# Nanobody variants against a gammaproteobacterial toxin

The target is a toxin from Gammaproteobacteria.

Target sequence: MLEIKIRPLARKDLVEIWRYTAKTWGQPQADLYVTNISTQVSKLADNPTMGRSVDEIFTNCRLYPCGRHILLYQVAHQSLEIVRVLHQSMDVASQPLA

Starting nanobody, numbered sequentially along the chain: QVQLQESGGGLVQAGGSLRLSCAASGRTFINLGMGWFRKAPGKEREFVAAINILLEEIYYADSVKGRFAFSRDNAKNTVYLQMNSLKPEDTAVYYCVASTNFSSSLGRPEIYNYWGQGTQVTVSS

Co-folded model of the target and the binder:
Amino acid sequence: MLEIKIRPLARKDLVEIWRYTAKTWGQPQADLYVTNISTQVSKLADNPTMGRSVDEIFTNCRLYPCGRHILLYQVAHQSLEIVRVLHQSMDVASQPLA
Amino acid sequence: QVQLQESGGGLVQAGGSLRLSCAASGRTFINLGMGWFRKAPGKEREFVAAINILLEEIYYADSVKGRFAFSRDNAKNTVYLQMNSLKPEDTAVYYCVASTNFSSSLGRPEIYNYWGQGTQVTVSS
């Protein structure tokens, strides 16, 4: 079972997703949406190869769709690290990874 | 998948202080809320204090504001409750709680899906 780690930029992404969703659709919907993202991260930690490799863009990175966002993550020896949580419309290659 | 271990309870005289600790183990990222509830005989479980980990916001029950201080050591996955100016009515079993559900309202016990075994705090008059 892989340990789950989250980079500072990914935490900031999640906060911004919650704020936007709460402003647009209300707090109950925002709470549910962020909970669903957390559930998908746990599923990825159990099956880390479910996401598509994007090693050609960022070394050792994978993408997994989650709602209207994508999870950008890396798999290490004993951990799954969430690098970013990006809106599906964003250009992944142009994003900083911290 | 989260396990919670409380410590720090005991017997103390009114006006005294205790510091409760709760260590979380397992996949602690999935903990989106952590905090403390208490259960006194003849009463329902009562919210004491909690943090929304993602928003980094700490909330207190009105009955403990100014007397209890919640803190978190992220590096150790540990939360603390410093209890000062203790009163006999603070006598209860104190439970560490954690939630894998995100909630902007932390005072409801039903959002917490992990509960420690509890630690007894007894305040003698």
């Amino acid at each position: 079972m892989l340990e789950i780690k989250i980079r500072p930029l990914a935490r900031k992404d999640l906060v911004e997703i919650w704020r936007y969703t709460a402003k647009t659709w209300g707090q109950p919907q925002a709470d549910l949406y962020v909970t669903n993202i957390s559930t998908q991260v746990s599923k990825l930690a159990d099956n880390p190869t479910m996401g598509r490799s994007v090693d050609e863009i960022f070394t050792n990175c994978r993408l997994y769709p989650c709602g209207r966002h994508i999870l950008l993550y890396q798999v290490a020896h004993q951990s799954l690290e969430i690098v970013r949580v990006l809106h599906q419309s964003m250009d992944v290659a142009s994003q900083p990874l911290a | 998948q989260v396990q919670l271990q409380e410590s720090g309870g005991g017997l103390v005289q009114a006006g005294g202080s205790l510091r409760l600790s709760c260590a979380a183990s397992g996949r602690t990222f999935i903990n989106l809320g952590m905090g403390w509830f208490r259960k006194a005989p003849g009463k329902e479980r009562e919210f004491v204090a909690a943090i929304n980990i993602l928003l980094e916001e700490i909330y207190y029950a009105d009955s403990v504001k100014g007397r209890f201080a919640f803190s978190r050591d992220n590096a150790k996955n540990t939360v603390y409750l410093q209890m000062n100016s203790l009163k006999p009515e603070d006598t209860a079993v104190y439970y560490c709680v954690a939630s894998t559900n995100f909630s902007s309202s932390l005072g409801r016990p039903e959002i917490y899906n992990y509960w420690g075994q509890g630690t007894q705090v007894t305040v003698s008059s």

All structures and binding outcomes here are computational predictions, and none is measured experimentally.

## R27->E/L32->Q/S104->T

The variant R27->E/L32->Q/S104->T is predicted to impair binding relative to the starting design, which remains the running best. In the starting binder, R27 in CDR1 forms a salt bridge with target D46, L32 grazes target S38, and S104 in CDR3 hydrogen-bonds to target Q27 and D31. The variant cannot be placed reliably. Glutamate could repel D46, but the three effects cannot be separated.

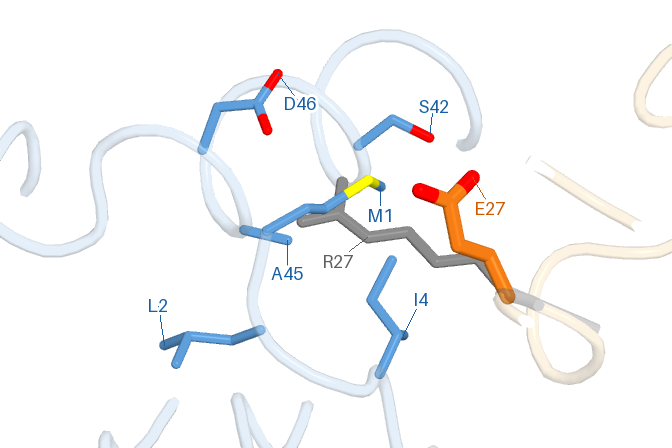
R27->E near target M1, I4, S42 and D46, with the old side chain gray, the new one orange and target residues blue. Dashes in these pictures mark polar contacts in a single prediction; only those that persist from model to model count as bonds in the text.

## I30->R

With I30->R, predicted binding is much weaker. Binder I30 in CDR1 only brushes target I4, S38 and S42, and the arginine variant has no dependable docking arrangement. Losing such light contacts hardly explains the result, so the longer, charged side chain may be difficult to accommodate. The starting design is kept.

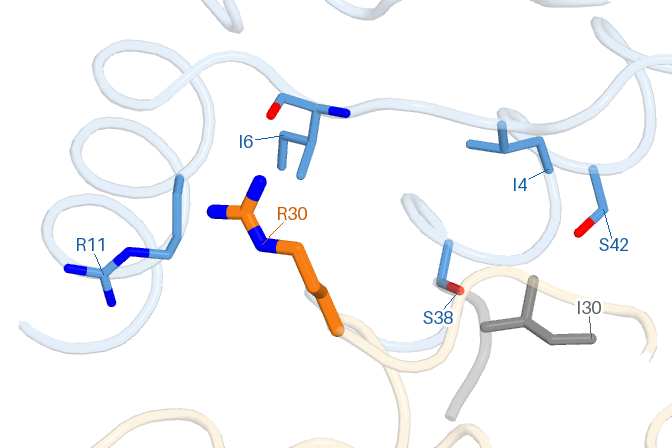
I30->R overlaid on the earlier design's pose, near target I4, S38 and S42.

## F29->S

F29->S is predicted to improve binding and becomes the running best. The binder's CDR1 phenylalanine lies against target I4, I6 and V41. Serine gives up the I6 and V41 contacts but still touches I4 and hydrogen-bonds to its backbone. A small residue may let the loop settle more comfortably beside this target strand, despite covering less hydrophobic surface.

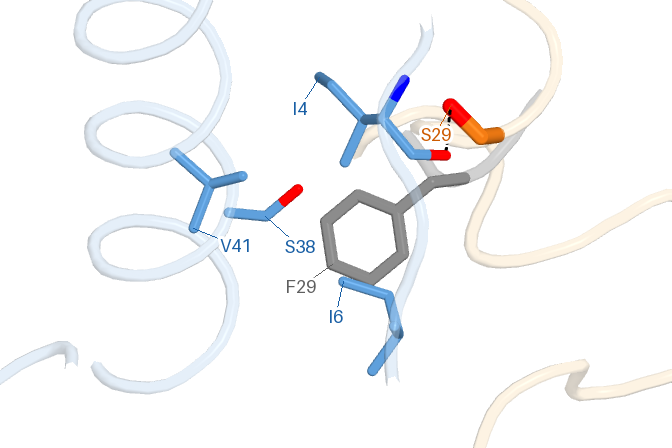
F29->S beside target I4, I6 and V41.

## L55->I

L55->I is predicted to be highly damaging and is discarded. Both side chains at this CDR2 position touch target V15, so the contacts do not explain the loss. Isoleucine branches closer to the backbone than leucine, which might strain the loop.

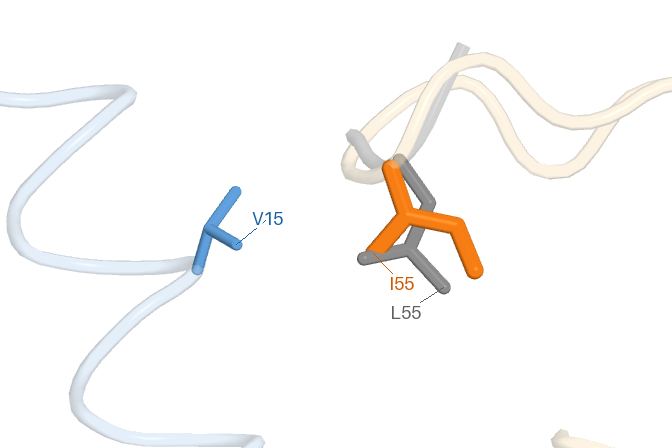
L55->I next to target V15.

## S104->E

Predicted binding is far weaker with S104->E, so serine stays. Binder S104 rests against target W18 and hydrogen-bonds to Q27 and D31, engaging D31 through its own backbone too. With glutamate, the model finds no trustworthy placement. A longer, negatively charged side chain probably fits poorly beside the D31 carboxylate.

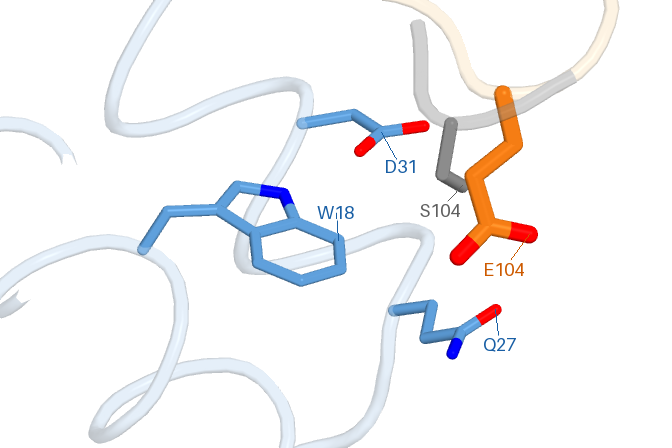
S104->E among target W18, Q27 and D31.

## R27->F/L32->E/F102->I

R27->F/L32->E/F102->I is predicted to impair binding severely and is not retained. It removes the charge that pairs binder R27 with target D46 and introduces one near target S38. It also removes the CDR3 ring of F102, which lies against target W18, D31 and V34. The resulting complex is uncertain, and no single replacement can be blamed.

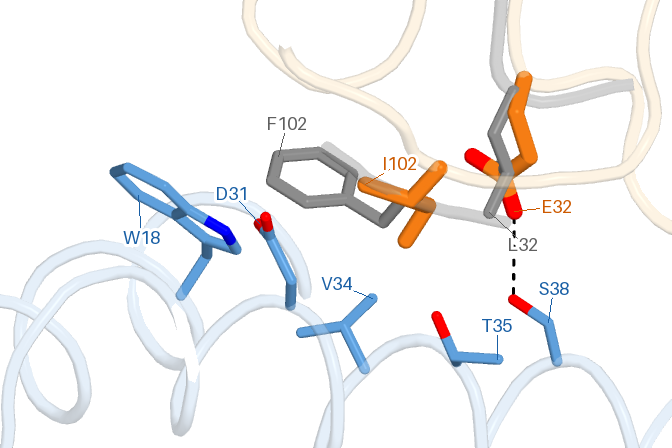
F102->I and L32->E near target W18, D31, V34, T35 and S38.

## I30->R with S29

Made on the running best, which now carries S29, I30->R is predicted to be advantageous and is carried forward. Isoleucine touches target I4, whereas arginine lies against S42 and hydrogen-bonds to it. Binder L54 loses its contact with target V15.

The same replacement is predicted to be highly damaging beside F29, and the two backgrounds differ only at that position. The smaller neighbor plausibly gives arginine room or lets CDR1 sit differently.

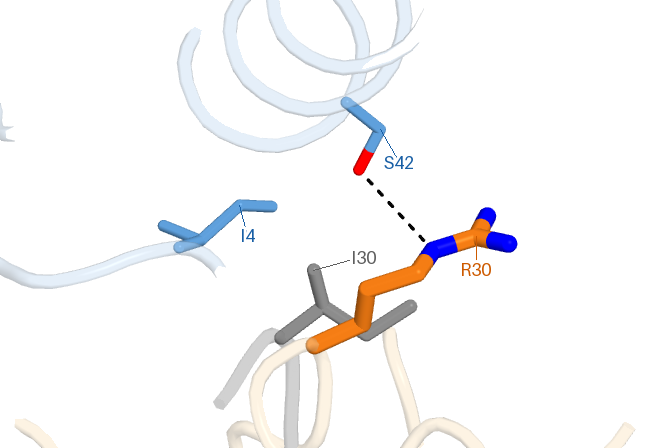
I30->R near target I4 and S42.

## I53->W/F102->Y/S105->Y

I53->W/F102->Y/S105->Y is predicted to improve binding, and all three replacements enter the running best. In CDR2, I53 has no persistent target contact, while W53 hydrogen-bonds through its backbone to target R11. Y102 preserves the phenylalanine's contacts with target W18, D31 and V34 and its backbone hydrogen bond to T35. Y105 reaches target Q27, where serine only grazes D31.

Elsewhere, binder L32 settles against target S38 and L54 gains contact with V15 and W18, although S29 loses its hydrogen bond to I4. Broader coverage of the target helices may explain the gain, but no replacement can be credited individually.

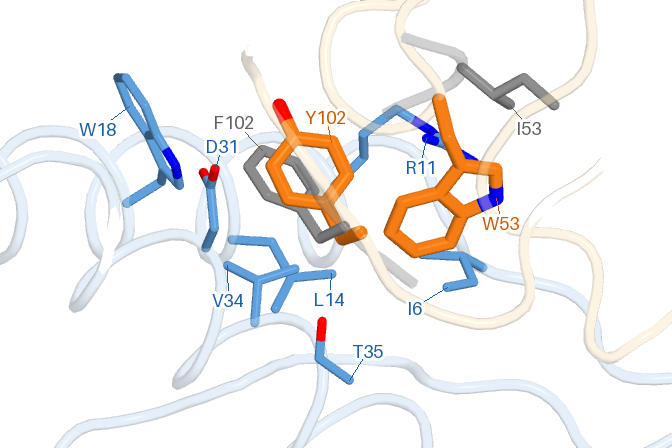
F102->Y and I53->W with target R11, L14, W18, D31, V34 and T35.

## Y102->K

Y102->K is predicted to be very damaging, and tyrosine is retained. The binder's ring lies against target W18, D31 and V34, whereas the lysine variant yields no reliable complex. Although lysine could in principle pair with D31, the site appears to prefer a broad aromatic surface to a flexible, charged chain.

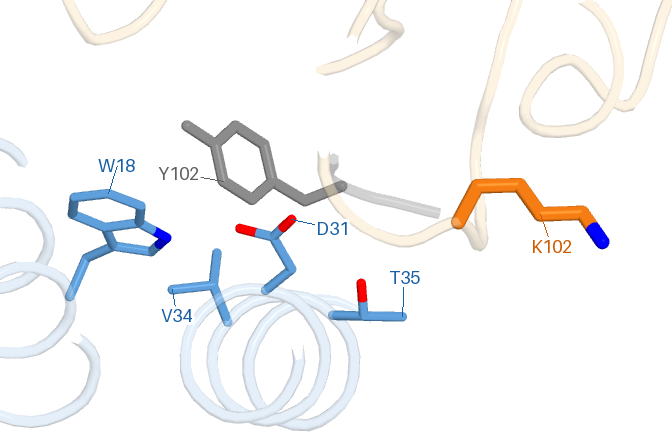
Y102->K overlaid on the earlier design's pose, near target W18, D31, V34 and T35.

## S104->V

With S104->V, predicted binding is much weaker, leaving the running best unchanged. Valine keeps the contact with target W18 and the backbone hydrogen bond to D31, but lacks a hydroxyl for the side-chain bonds to Q27 and D31. The binder shifts: its N31 meets target I4 and I6, while its R27 loses the salt bridge to D46. Together with the glutamate result, this suggests that position 104 needs a small hydrogen-bond donor.

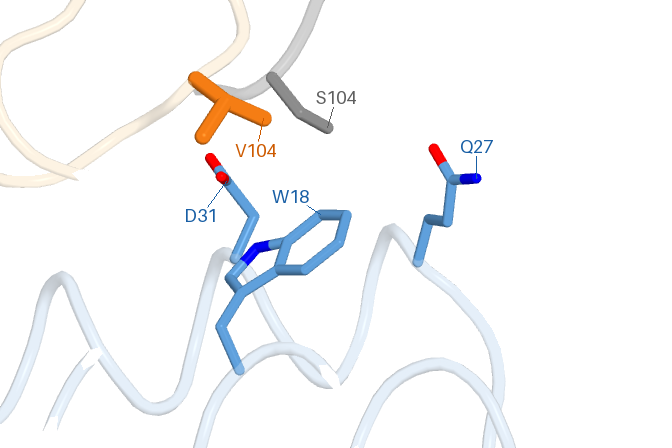
S104->V beside target W18, Q27 and D31.

## S29->D

S29->D is predicted to be tolerated, with binding about unchanged, and is not adopted. Serine touches target I4, while aspartate only skims L2 and I4. Binder R30 gains a salt bridge with target D46, but this brings no net predicted benefit.

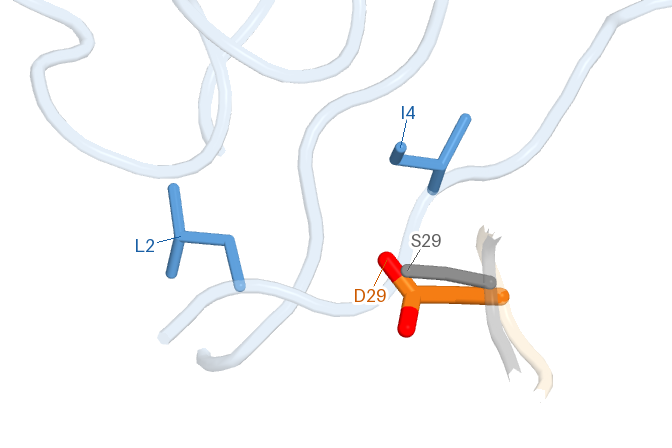
S29->D near target L2 and I4.

## W53->E

W53->E is predicted to impair binding greatly, so tryptophan stays. The binder's backbone hydrogen bond to target R11 disappears, and glutamate makes no lasting contact despite that nearby positive charge. L54 gains contact with target V34, but R27 loses M1 and D46, and S29 loses I4. Since the lost bond at position 53 involves the backbone, the ring may act indirectly by supporting the loop's position.

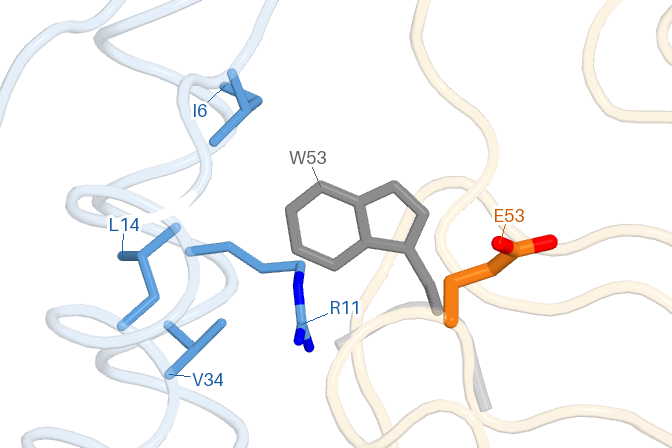
W53->E near target I6, R11, L14 and V34.

## L55->F

Predicted binding is stronger with L55->F, which becomes the running best. Leucine touches only target V15, whereas phenylalanine extends along the same helix to W18 and R19. A flat ring suits the indole of W18 and the long side chain of R19. This wider reach, which isoleucine does not achieve, probably accounts for the gain.

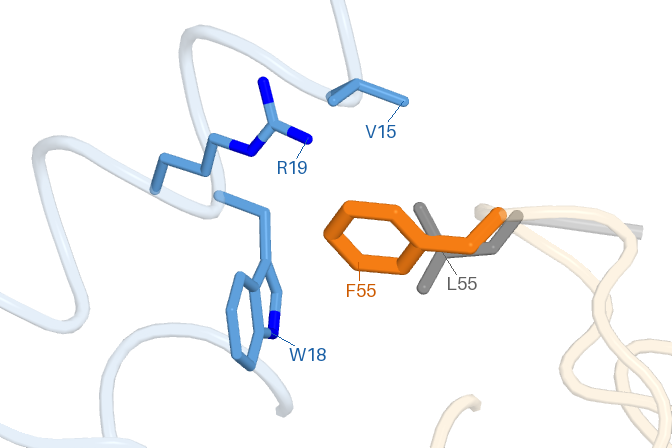
L55->F against target V15, W18 and R19.

## S29->G

S29->G leaves predicted binding essentially unchanged, and serine is kept. In the running best, serine only brushes target E3 and I4, and glycine likewise grazes I4. Binder L54 gains a backbone hydrogen bond to target R11. The serine hydroxyl appears dispensable in this background.

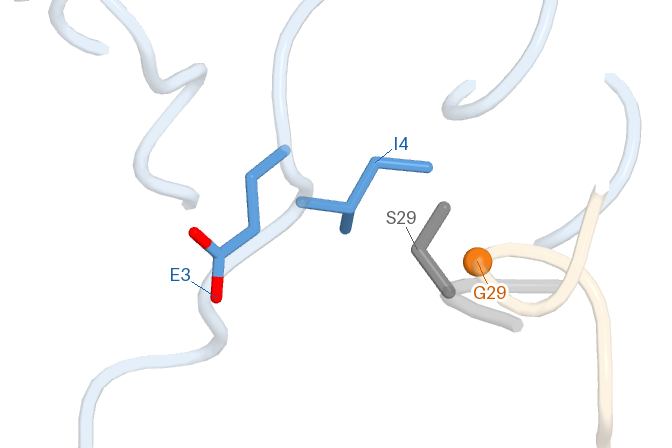
S29->G near target E3 and I4.

## L54->Y

L54->Y is predicted to be severely damaging and is dropped. Leucine in CDR2 nestles against target L14, V15 and W18, while the tyrosine variant cannot be positioned with confidence. This hydrophobic site may be too confined for a large ring with a polar tip, even though the neighboring binder position accepts phenylalanine.

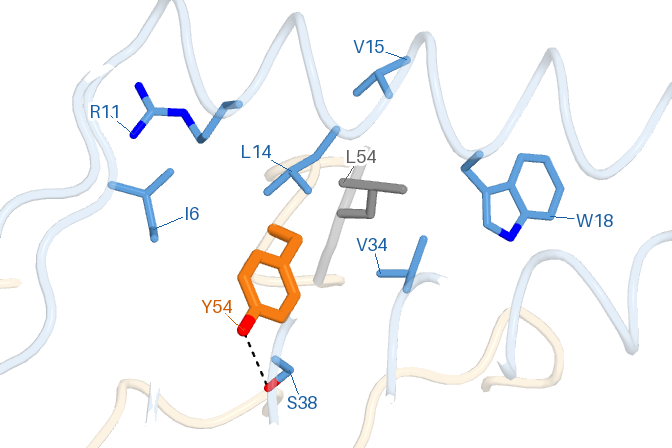
L54->Y among target residues including L14, V15 and W18.

## F55->M/Y102->A/S104->H

For F55->M/Y102->A/S104->H, predicted binding is far weaker, and the running best stands. Methionine keeps target V15 and W18 but loses R19. Alanine retains V34 and the backbone bond to T35 but loses W18 and D31. Histidine still touches W18 and bonds to D31, but not to Q27.

Binder L32 and Y105 also lose their contacts, while W53 gains one with target L14 and N101 hydrogen-bonds to T35. Reduced aromatic coverage is a plausible cause, though the individual effects are unresolved.

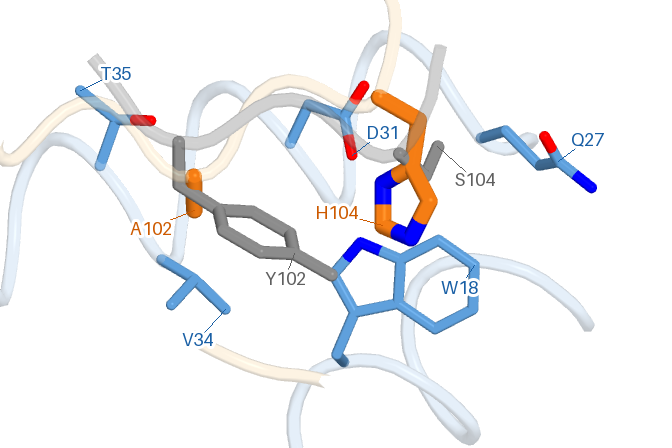
Y102->A and S104->H near target W18, Q27, D31, V34 and T35.

## E56->Y/S103->N/Y105->Q

E56->Y/S103->N/Y105->Q is predicted to impair binding substantially and is set aside. Tyrosine at CDR2 position 56 still touches target R11, but a hydrogen bond takes the place of glutamate's salt bridge. Position 103 grazes target D31 with either residue. Q105 makes only faint contact with target Q27, to which binder S104 also loses its hydrogen bond. The lost charge pair and the looser hold on Q27 could both contribute.

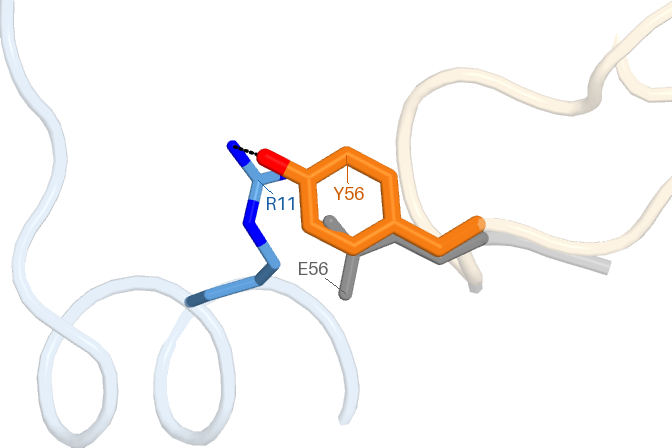
E56->Y next to target R11.

## S29->F

Restoring the original residue with S29->F is predicted to impair binding, so serine remains. Serine lightly touches target E3 and I4, while phenylalanine makes no consistent contact and does not recover its original hydrophobic interactions. With serine, aspartate and glycine performing similarly, limited bulk appears to matter more here than any specific bond.

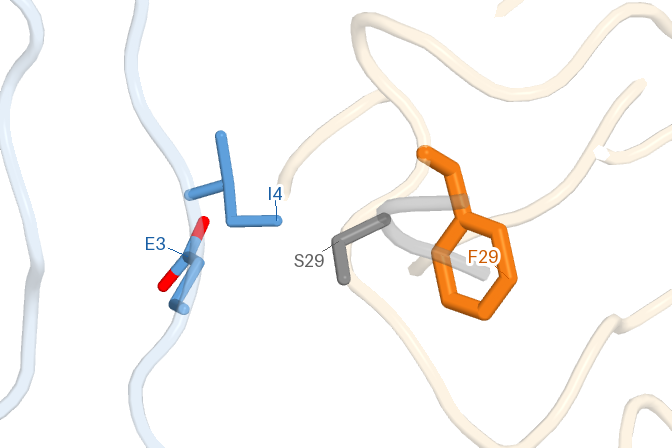
S29->F near target E3 and I4.

## The final design

The best design overall carries F29->S/I30->R/I53->W/L55->F/F102->Y/S105->Y. Its predicted binding is much stronger than that of the starting nanobody, and its interface is modelled with confidence.

Final sequence: QVQLQESGGGLVQAGGSLRLSCAASGRTSRNLGMGWFRKAPGKEREFVAAINWLFEEIYYADSVKGRFAFSRDNAKNTVYLQMNSLKPEDTAVYYCVASTNYSSYLGRPEIYNYWGQGTQVTVSS

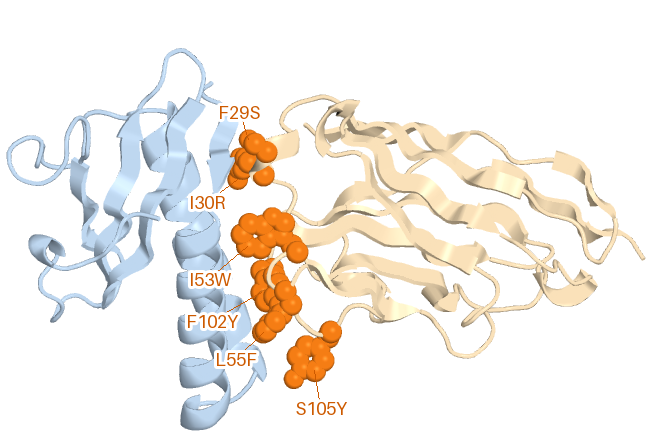
The final complex, with the target pale blue, the binder pale orange and side chains that differ from the start shown as orange spheres.

## What the target wants from a binder

The predictions favor hydrophobic coverage of the target's helical face around W18, which CDR2 and CDR3 both contact. In the binder, this means leucine at 54 against target L14, V15 and W18, phenylalanine at 55 across V15, W18 and R19, and an aromatic ring at 102 against W18, D31 and V34. Binder S104 adds a small hydroxyl that bonds to target Q27 and D31. Tryptophan is favored over glutamate at 53, perhaps as support for CDR2.

Around this core, binder E56 pairs with target R11, R27 pairs with D46, L32 touches S38 and Y105 touches Q27. These contacts are reasonable to preserve, although those positions change only in combined variants. In CDR1, the predictions favor a small residue at 29. Arginine at 30 is predicted to help beside S29, though it holds no steady contact in the final model.

The predictions argue against phenylalanine at 29, especially beside R30, and against glutamate at 53, tyrosine at 54, isoleucine at 55, lysine at 102, and glutamate or valine at 104.